# Supplementary Note: Side-Chain Changes in a Helical Minibinder Against a TfoX/Sxy Family Protein

The target was a TfoX/Sxy family transcriptional regulator of competence genes from Verrucomicrobiales. Its binding site poses a mixed chemical problem: a greasy, methionine-rich strand surface is bordered by positively charged arginines and lysines. A binder must cover the first without leaving the second unanswered.

Target sequence: MTEDAALADRVADHFTVRAVAFETLKMMGGICFMIRGKMCVGVTRNRLMVRLDPALGDAPLARPGCVPMDLTGRRMKGFFFVHAEGHAEEEDLQGWLDLALEFNPRAKSAKSSKKAR

Starting binder sequence: GMSPEELIDLIIALAWFKMYLKQKYGEGINFLEDPDEDDEELEEDLRFFRKVARIIIRALAEMGVEITLEELIEYLSQ

Co-folded model of the target and the binder:
Amino acid sequence: MTEDAALADRVADHFTVRAVAFETLKMMGGICFMIRGKMCVGVTRNRLMVRLDPALGDAPLARPGCVPMDLTGRRMKGFFFVHAEGHAEEEDLQGWLDLALEFNPRAKSAKSSKKAR
Amino acid sequence: GMSPEELIDLIIALAWFKMYLKQKYGEGINFLEDPDEDDEELEEDLRFFRKVARIIIRALAEMGVEITLEELIEYLSQ
């Protein structure tokens, strides 16, 4: 089992325990967990991608292994990668997943039509 | 220049940004061209997407891989 497959299983297990309906979408370099038709959590190259409330600002960066999702110097607000040290412990992983789940209903998407699905 | 590992990470990040844009603005957006509509935020996001895409194309060309913007956009869709 690859590191990404194992991490994805841990994410799926947590959402199942929380009774959260999710779908997985195959992405370049990984898997994205879609909740309410929106990107919520991703798994790529043994990193967790989390979509969090932008109002948190830089607070997530204080936690081990967390870095901004950055494209050539422009940061995607609310998006972070969490390296292995930040998700190795189950409590740490679950904390990240719960933050992403808390934000998910408020995350922006196109109109509520089924186009985004 | 950019290391192969940095390039791989940038390609992955751009693919995830592309999915984000599809969710923000809808599945039907055209990544190759500016929008017909007056939507400054969408226009800025698409221009930035193409800016990063061209950086990737340039880096791939230096490694001997030729790819067009249209081909890269299709590749990013998996």

On the target, M27, I31, M39, M49 and F81 contributed to the nonpolar surface, L71 offered a greasy loop contact, and R45, R47, R51, R74 and K38 supplied positive charge. The 78-residue binder had three helices. Helix 1 made most of the contacts, with W16 over the methionines, while helix 2 reached L71 and R74. Each candidate below was compared with the parent sequence, meaning the best design up to that point. The structures and binding effects described here are all computed estimates, and only experiments could confirm them.

## 1. E5→D/M19→Y

Both changes lay in the binder's helix 1. E5 formed a salt bridge with target R45, and M19 packed against target L25, M27 and M39. Evaluated with both changes, this binder was predicted to bind about as strongly as the parent sequence, which was retained. D5 kept the salt bridge, and Y19 kept the old contacts while adding M34. The likely reason is that charge was conserved at one position and a large, mostly nonpolar surface at the other.

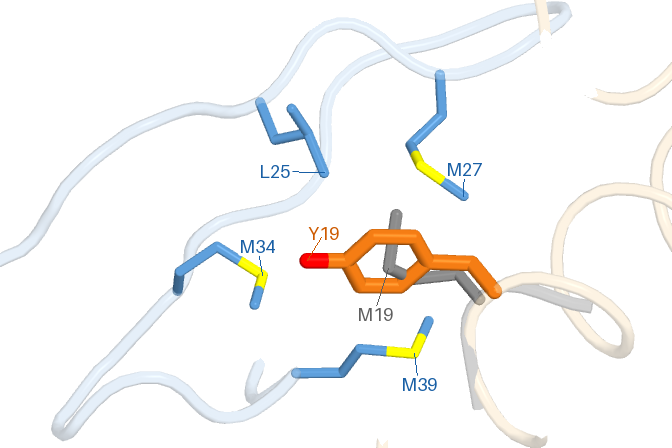
Close-up of M19→Y, with the old side chain in gray, the new one in orange and target residues L25, M27, M34 and M39 in blue. These views use one predicted model apiece and draw its polar contacts as dashes; the text follows the consensus of the predictions, so the two can differ.

## 2. Q23→E/F48→H

Q23, near the end of helix 1, packed on target K38 and M39 and hydrogen-bonded to the backbone of G37 and M39. F48, in helix 2, packed on L71 and R74. Edited in this way, the binder was predicted to bind the target more strongly, and it became the parent sequence. E23 gained a salt bridge with target R51 and kept the hydrogen bond to the M39 backbone. H48 kept its packing and added a hydrogen bond to the L71 backbone. Placing negative charge beside an arginine probably helped, though the two changes were not separated.

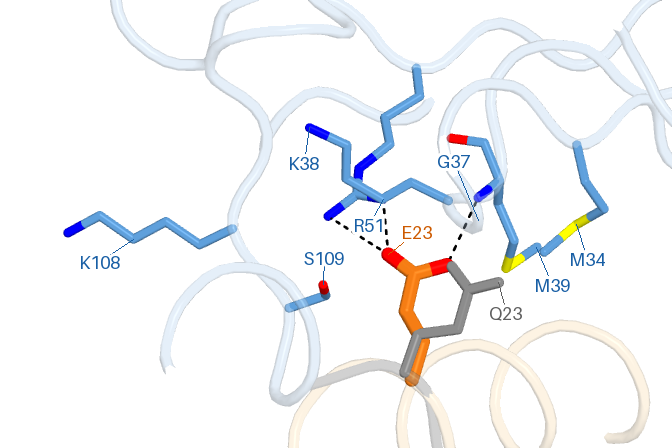
Close-up of Q23→E near target residues K38, M39, R51 and S109.

## 3. A13→T/R58→K

A13, in the middle of helix 1, only grazed target M69 and L71. R58, in helix 2, had no steady contact with the target. With both changes in place, the parent sequence was predicted to be outperformed as a binder of the target, so this candidate replaced it. T13 packed more firmly on M69 and L71, while K58 still touched nothing steadily. Threonine's larger side chain may account for the gain, but the contribution of K58 remained unknown.

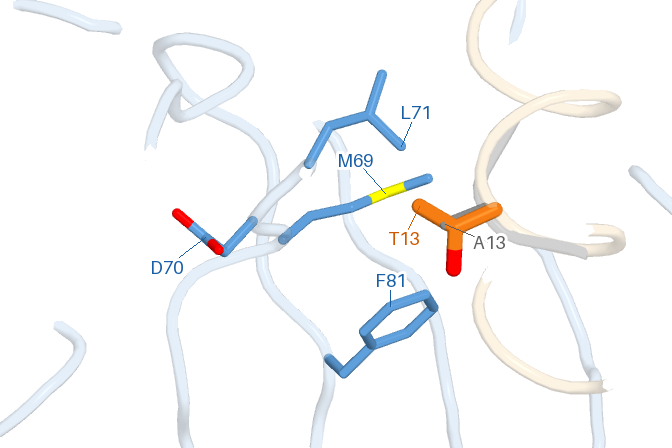
Close-up of A13→T beside target residues M69 and L71.

## 4. F17→M/E44→Y/H48→F/V52→L

F17, in helix 1, packed on target L71 and M76. In helix 2, the backbone of E44 hydrogen-bonded to R74, H48 held L71 and R74, and V52 packed on L71 and T72. Following these changes, the target was predicted to be bound far worse than by the parent sequence, which was kept. Y44 packed on R74 and hydrogen-bonded to it, but M17 and F48 both lost L71, and L52 only brushed it. A weaker hold on this leucine is a plausible cause, although no single change could be blamed.

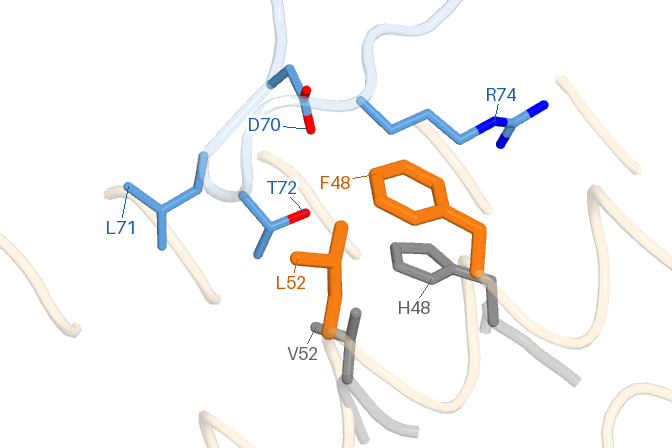
Close-up of H48→F and V52→L around target residues L71, T72 and R74.

## 5. E23→P/E44→I

E23 bridged to target R51, hydrogen-bonded to the M39 backbone, packed on K38 and S109, and paired backbone to backbone with A110. The backbone of E44 hydrogen-bonded to R74. Once both changes were in the sequence, predicted affinity was far lower, and the parent sequence stayed. P23 retained only packing on S109 and A110, while I44 packed on R74. Proline has no charge to offer R51, which probably contributed to the loss.

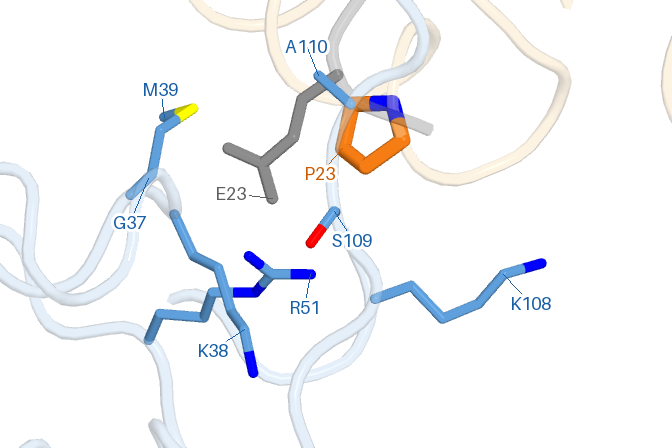
Close-up of E23→P among target residues K38, M39, R51, S109 and A110.

## 6. L10→I/L14→V

These two helix 1 leucines faced the target's nonpolar loop, L10 packing on T72 and L14 on L71. Evaluated together, the changes gave a binder predicted to bind about as strongly as the parent sequence, which was not replaced. I10 lightly touched L71 and T72, and V14 still packed on L71. Exchanging one branched, nonpolar side chain for another probably left the local chemistry much the same.

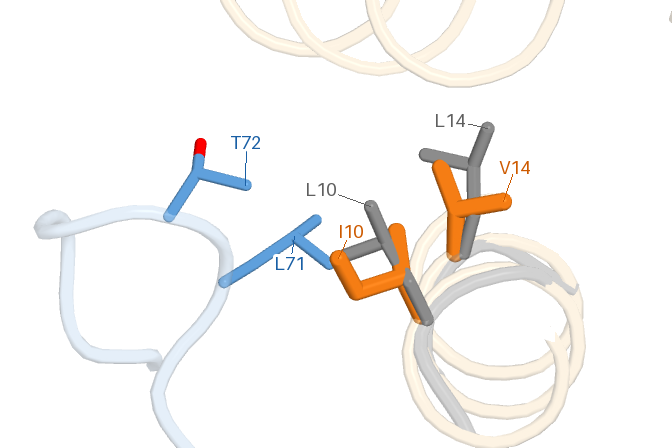
Close-up of L10→I and L14→V beside target residues L71 and T72.

## 7. E23→F/H48→L

E23 still held target R51 and the M39 backbone, and H48 both packed on L71 and hydrogen-bonded to its backbone. Edited at these two positions, the binder was predicted to bind the target less strongly, leaving the parent sequence in place. F23 packed on L25, M34 and M39, and L48 kept its packing on L71 and R74. The salt bridge to R51 and the hydrogen bond from H48 were gone, as was D45's salt bridge with R74. The extra greasy contact probably did not repay the lost polar ones.

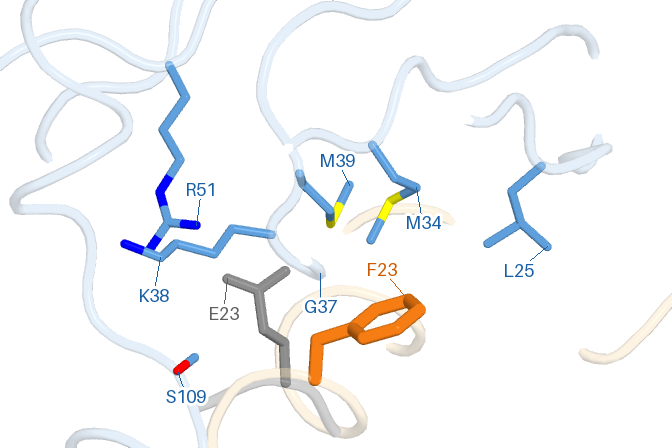
Close-up of E23→F near target residues L25, M34, M39 and R51.

## 8. L10→F/I12→K/E44→N/D45→L

In helix 1, L10 packed on target T72 and I12 on M28, G29 and R45. In helix 2, the E44 backbone and the D45 side chain both engaged R74, the latter through a salt bridge. With these changes made, the parent sequence was predicted to be by far the better binder of the target, and it was retained. F10 packed on L71 and T72, and K12 hydrogen-bonded to the M28 backbone. However, N44 barely met R74, and L45 could only pack on it. Loss of the negative charge at position 45 may have hurt, but the four changes were not separated.

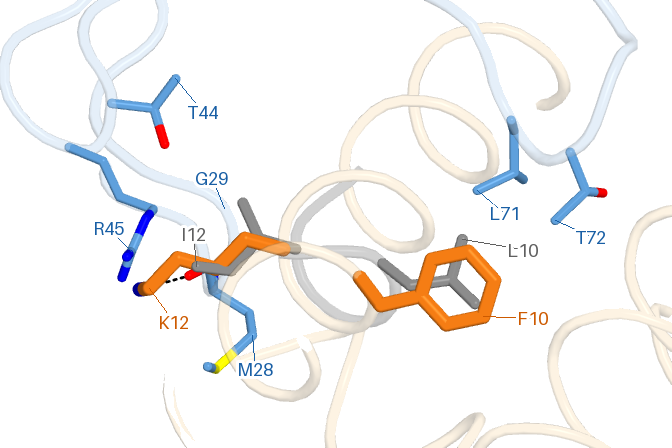
Close-up of L10→F and I12→K around target residues M28, G29, R45, L71 and T72.

## 9. T13→V/W16→M/E44→Q/V52→L

T13 packed on target M69 and L71. W16 covered a broad patch including M27, I31, C32, M39 and M49, and hydrogen-bonded to the M28 backbone. The E44 backbone met R74, and V52 packed on L71 and T72. Following these changes, the target was predicted to be bound worse than by the parent sequence, which remained. M16 kept M27, M49 and M69 and gained F81, but lost I31, C32 and M39. V13 moved to F81, while Q44 and L52 made only light contact. Loss of the aromatic ring at position 16 is one possible reason.

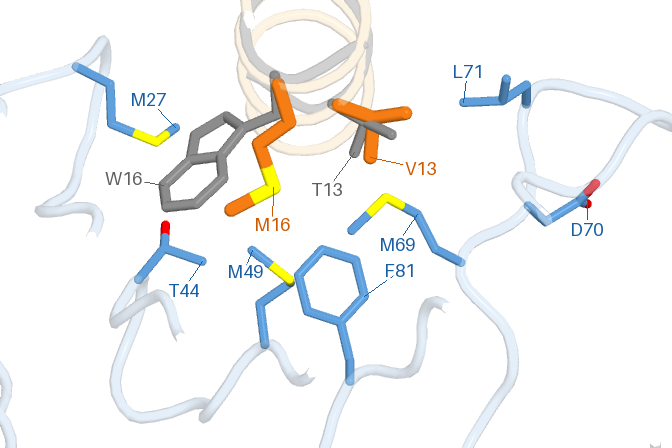
Close-up of T13→V and W16→M near target residues M27, M49, M69, L71 and F81.

## 10. T13→S/Y20→L

T13 packed on target M69 and L71, and Y20, farther along helix 1, packed on M76 and F79. Once both changes were in the sequence, predicted affinity was lower, and the parent sequence was kept. L20 actually added contacts with M39 and M69, so its packing did not explain the result. S13 barely touched L71, and its smaller side chain may have contributed.

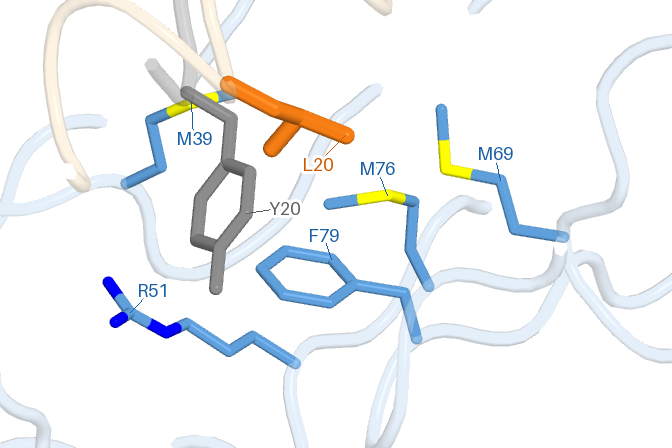
Close-up of Y20→L beside target residues M39, M69, M76 and F79.

## 11. M19→A/H48→F

M19 packed on target L25, M27 and M39, while H48 packed on L71 and R74 and hydrogen-bonded to the L71 backbone. Evaluated with these changes, the binder was predicted to bind about as strongly as the parent sequence, which did not change. A19 kept only M27, and F48 kept its packing but not the hydrogen bond. The contacts alone did not explain why these losses appeared to cost so little.

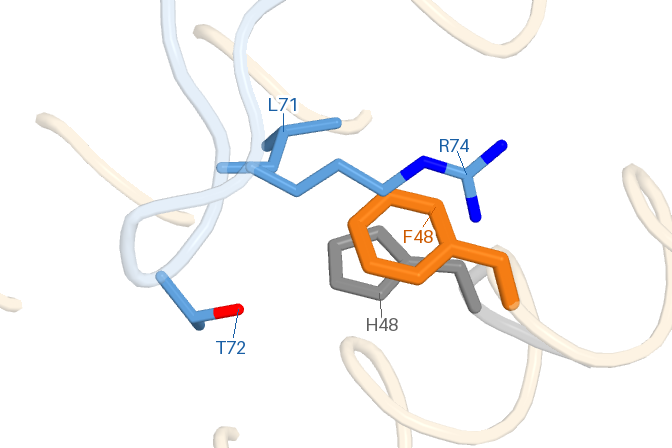
Close-up of H48→F near target residues L71, T72 and R74.

## 12. L14→F/F17→V

L14 packed on target L71, and F17, one helical turn later, on L71 and M76. Edited in this way, the binder was predicted to bind the target about as strongly as before, and the parent sequence was retained. F14 still packed on L71, and V17 still reached both L71 and M76. The nonpolar character of both positions was preserved, which probably explains the small effect.

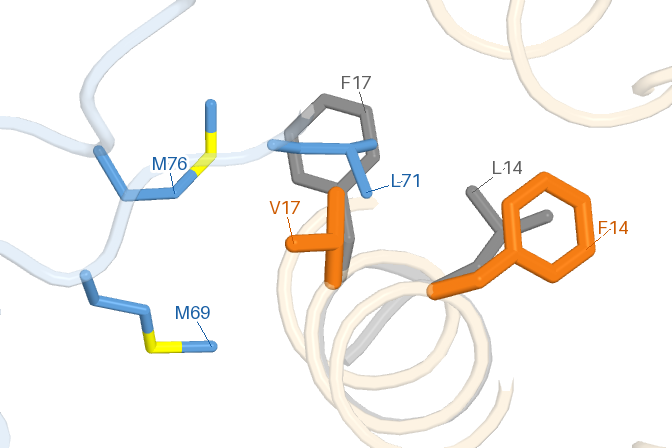
Close-up of L14→F and F17→V around target residues L71 and M76.

## 13. Y20→R/L76→N

Y20 packed on target M76 and F79, and L76, in helix 3, packed on M28. With both changes in place, the parent sequence was predicted to be the better binder of the target, and it stayed. R20 still packed on M76 and F79 and hydrogen-bonded to the K108 backbone, but it lay close to target R51. N76 hardly met M28. Repulsion between the two arginines is a likely contributor.

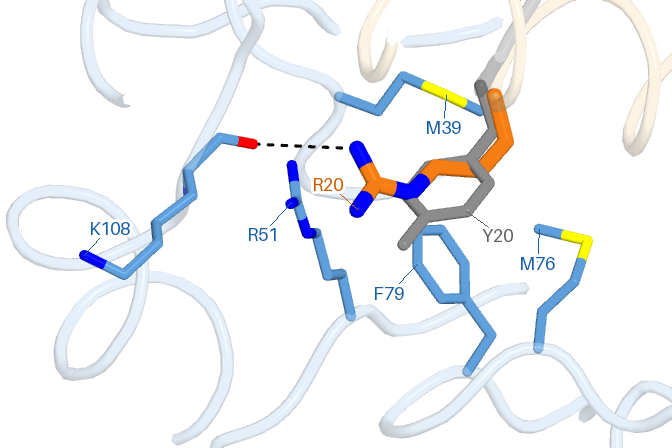
Close-up of Y20→R near target residues R51, M76, F79 and K108.

## 14. A15→W/E23→W/K24→L/V52→T

A15 packed on target M28, E23 held R51 and the M39 backbone, K24 lightly touched S109 and A110, and V52 packed on L71 and T72. Following these changes, the target was predicted to be bound far worse than by the parent sequence, which was kept. W15 packed on M27, W23 retained only M39, and L24 had no steady contact. T52 kept L71 and hydrogen-bonded to T72. Tryptophan's lack of negative charge at position 23 probably mattered, though the other changes could also have contributed.

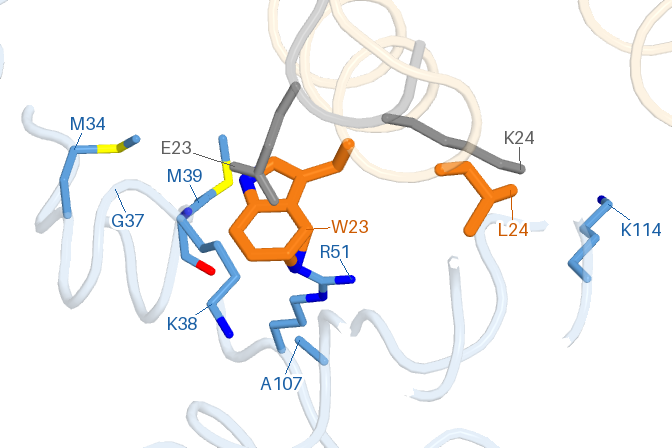
Close-up of E23→W and K24→L near target residues K38, M39 and R51.

## 15. D9→I/W16→Y/M19→Q/K24→L

All four changes lay in helix 1. D9 formed salt bridges with target R45 and R47, W16 covered the methionine patch, M19 packed on L25, M27 and M39, and K24 barely touched S109 and A110. Once these changes were in the sequence, predicted affinity was higher, and this candidate became the parent sequence. I9 packed on R47, while nearby E5 gained a salt bridge with it. Y16 kept M27, C32, M39, M49 and M69 and added F81. Q19 kept all its contacts, and L24 packed on K108. Several contacts were also lost, so the contact pattern did not clearly explain the gain or show which change drove it.

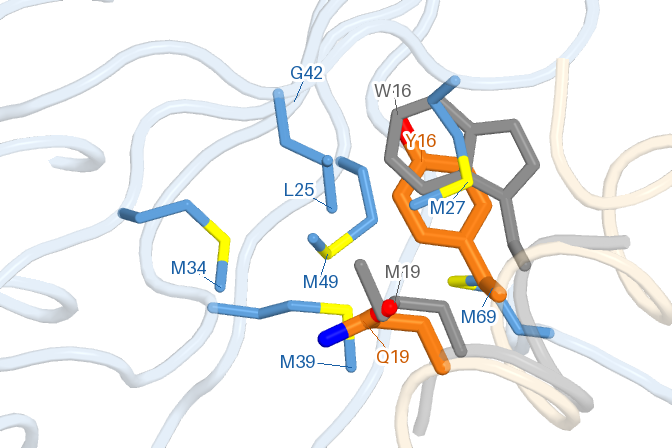
Close-up of W16→Y and M19→Q among target residues L25, M27, M39, M49 and M69.

## 16. E23→H/L24→Q

E23 packed on target K38 and M39, hydrogen-bonded to the M39 backbone and bridged to R51. L24 packed on K108. Evaluated together, the changes gave a binder predicted to bind more weakly than the parent sequence, which was retained. H23 hydrogen-bonded to the G37 backbone and packed on K38 and S109, but had no salt bridge with R51. Q24 only skimmed K108 and A110. Histidine is a poor substitute for a full negative charge, a probable reason for the decline.

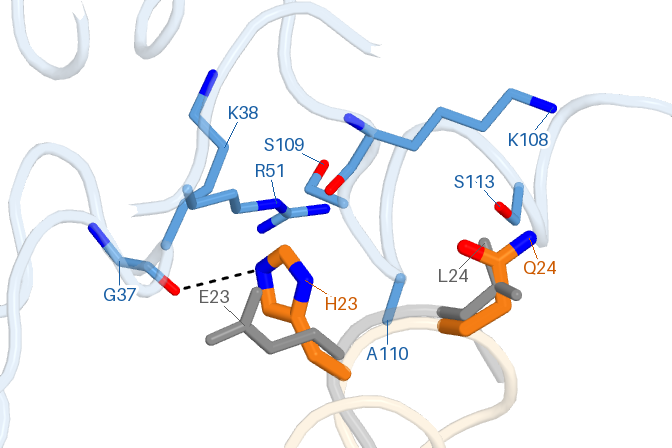
Close-up of E23→H and L24→Q near target residues G37, K38, R51, K108 and S109.

## The Final Design and What the Site Favors

The best design overall was the candidate carrying D9→I/W16→Y/M19→Q/K24→L on top of the earlier accepted changes. It was predicted to bind far more strongly than the starting sequence.

Final binder sequence: GMSPEELIILIITLAYFKQYLKELYGEGINFLEDPDEDDEELEEDLRHFRKVARIIIKALAEMGVEITLEELIEYLSQ

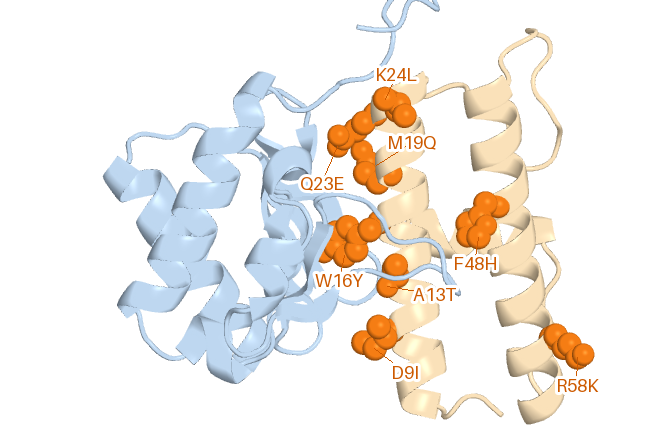
The whole final complex, with the target in pale blue, the binder in pale orange and side chains that differ from the start shown as orange spheres.

Every candidate combined at least two changes, so these lessons are what the predictions favor, not isolated effects. The most consistent was at binder position 23: glutamate, facing target R51 and the M39 backbone, was favored over glutamine, proline, phenylalanine, tryptophan and histidine. At position 16, an aromatic residue suited the methionine patch, with tyrosine in the final design and methionine in a weaker candidate. Threonine was favored at 13, where alanine, valine and serine all belonged to weaker designs. Tyrosine was retained at 20, where an arginine would sit near R51.

Positions 10, 14 and 17 should stay nonpolar to cover L71, T72 and M76. Modest swaps there were tolerated, although L10→F and F17→M each appeared in a much weaker combination. Position 19 accepted varied side chains. Aspartate at 45 is worth keeping opposite R74, on the evidence of one heavily altered candidate. Histidine at 48 remains less certain, because returning to phenylalanine gave mixed results.

The main things to avoid are removing the negative charge facing R51, adding positive charge beside the target's arginines, and assuming that more greasy contact will compensate for lost polar partners.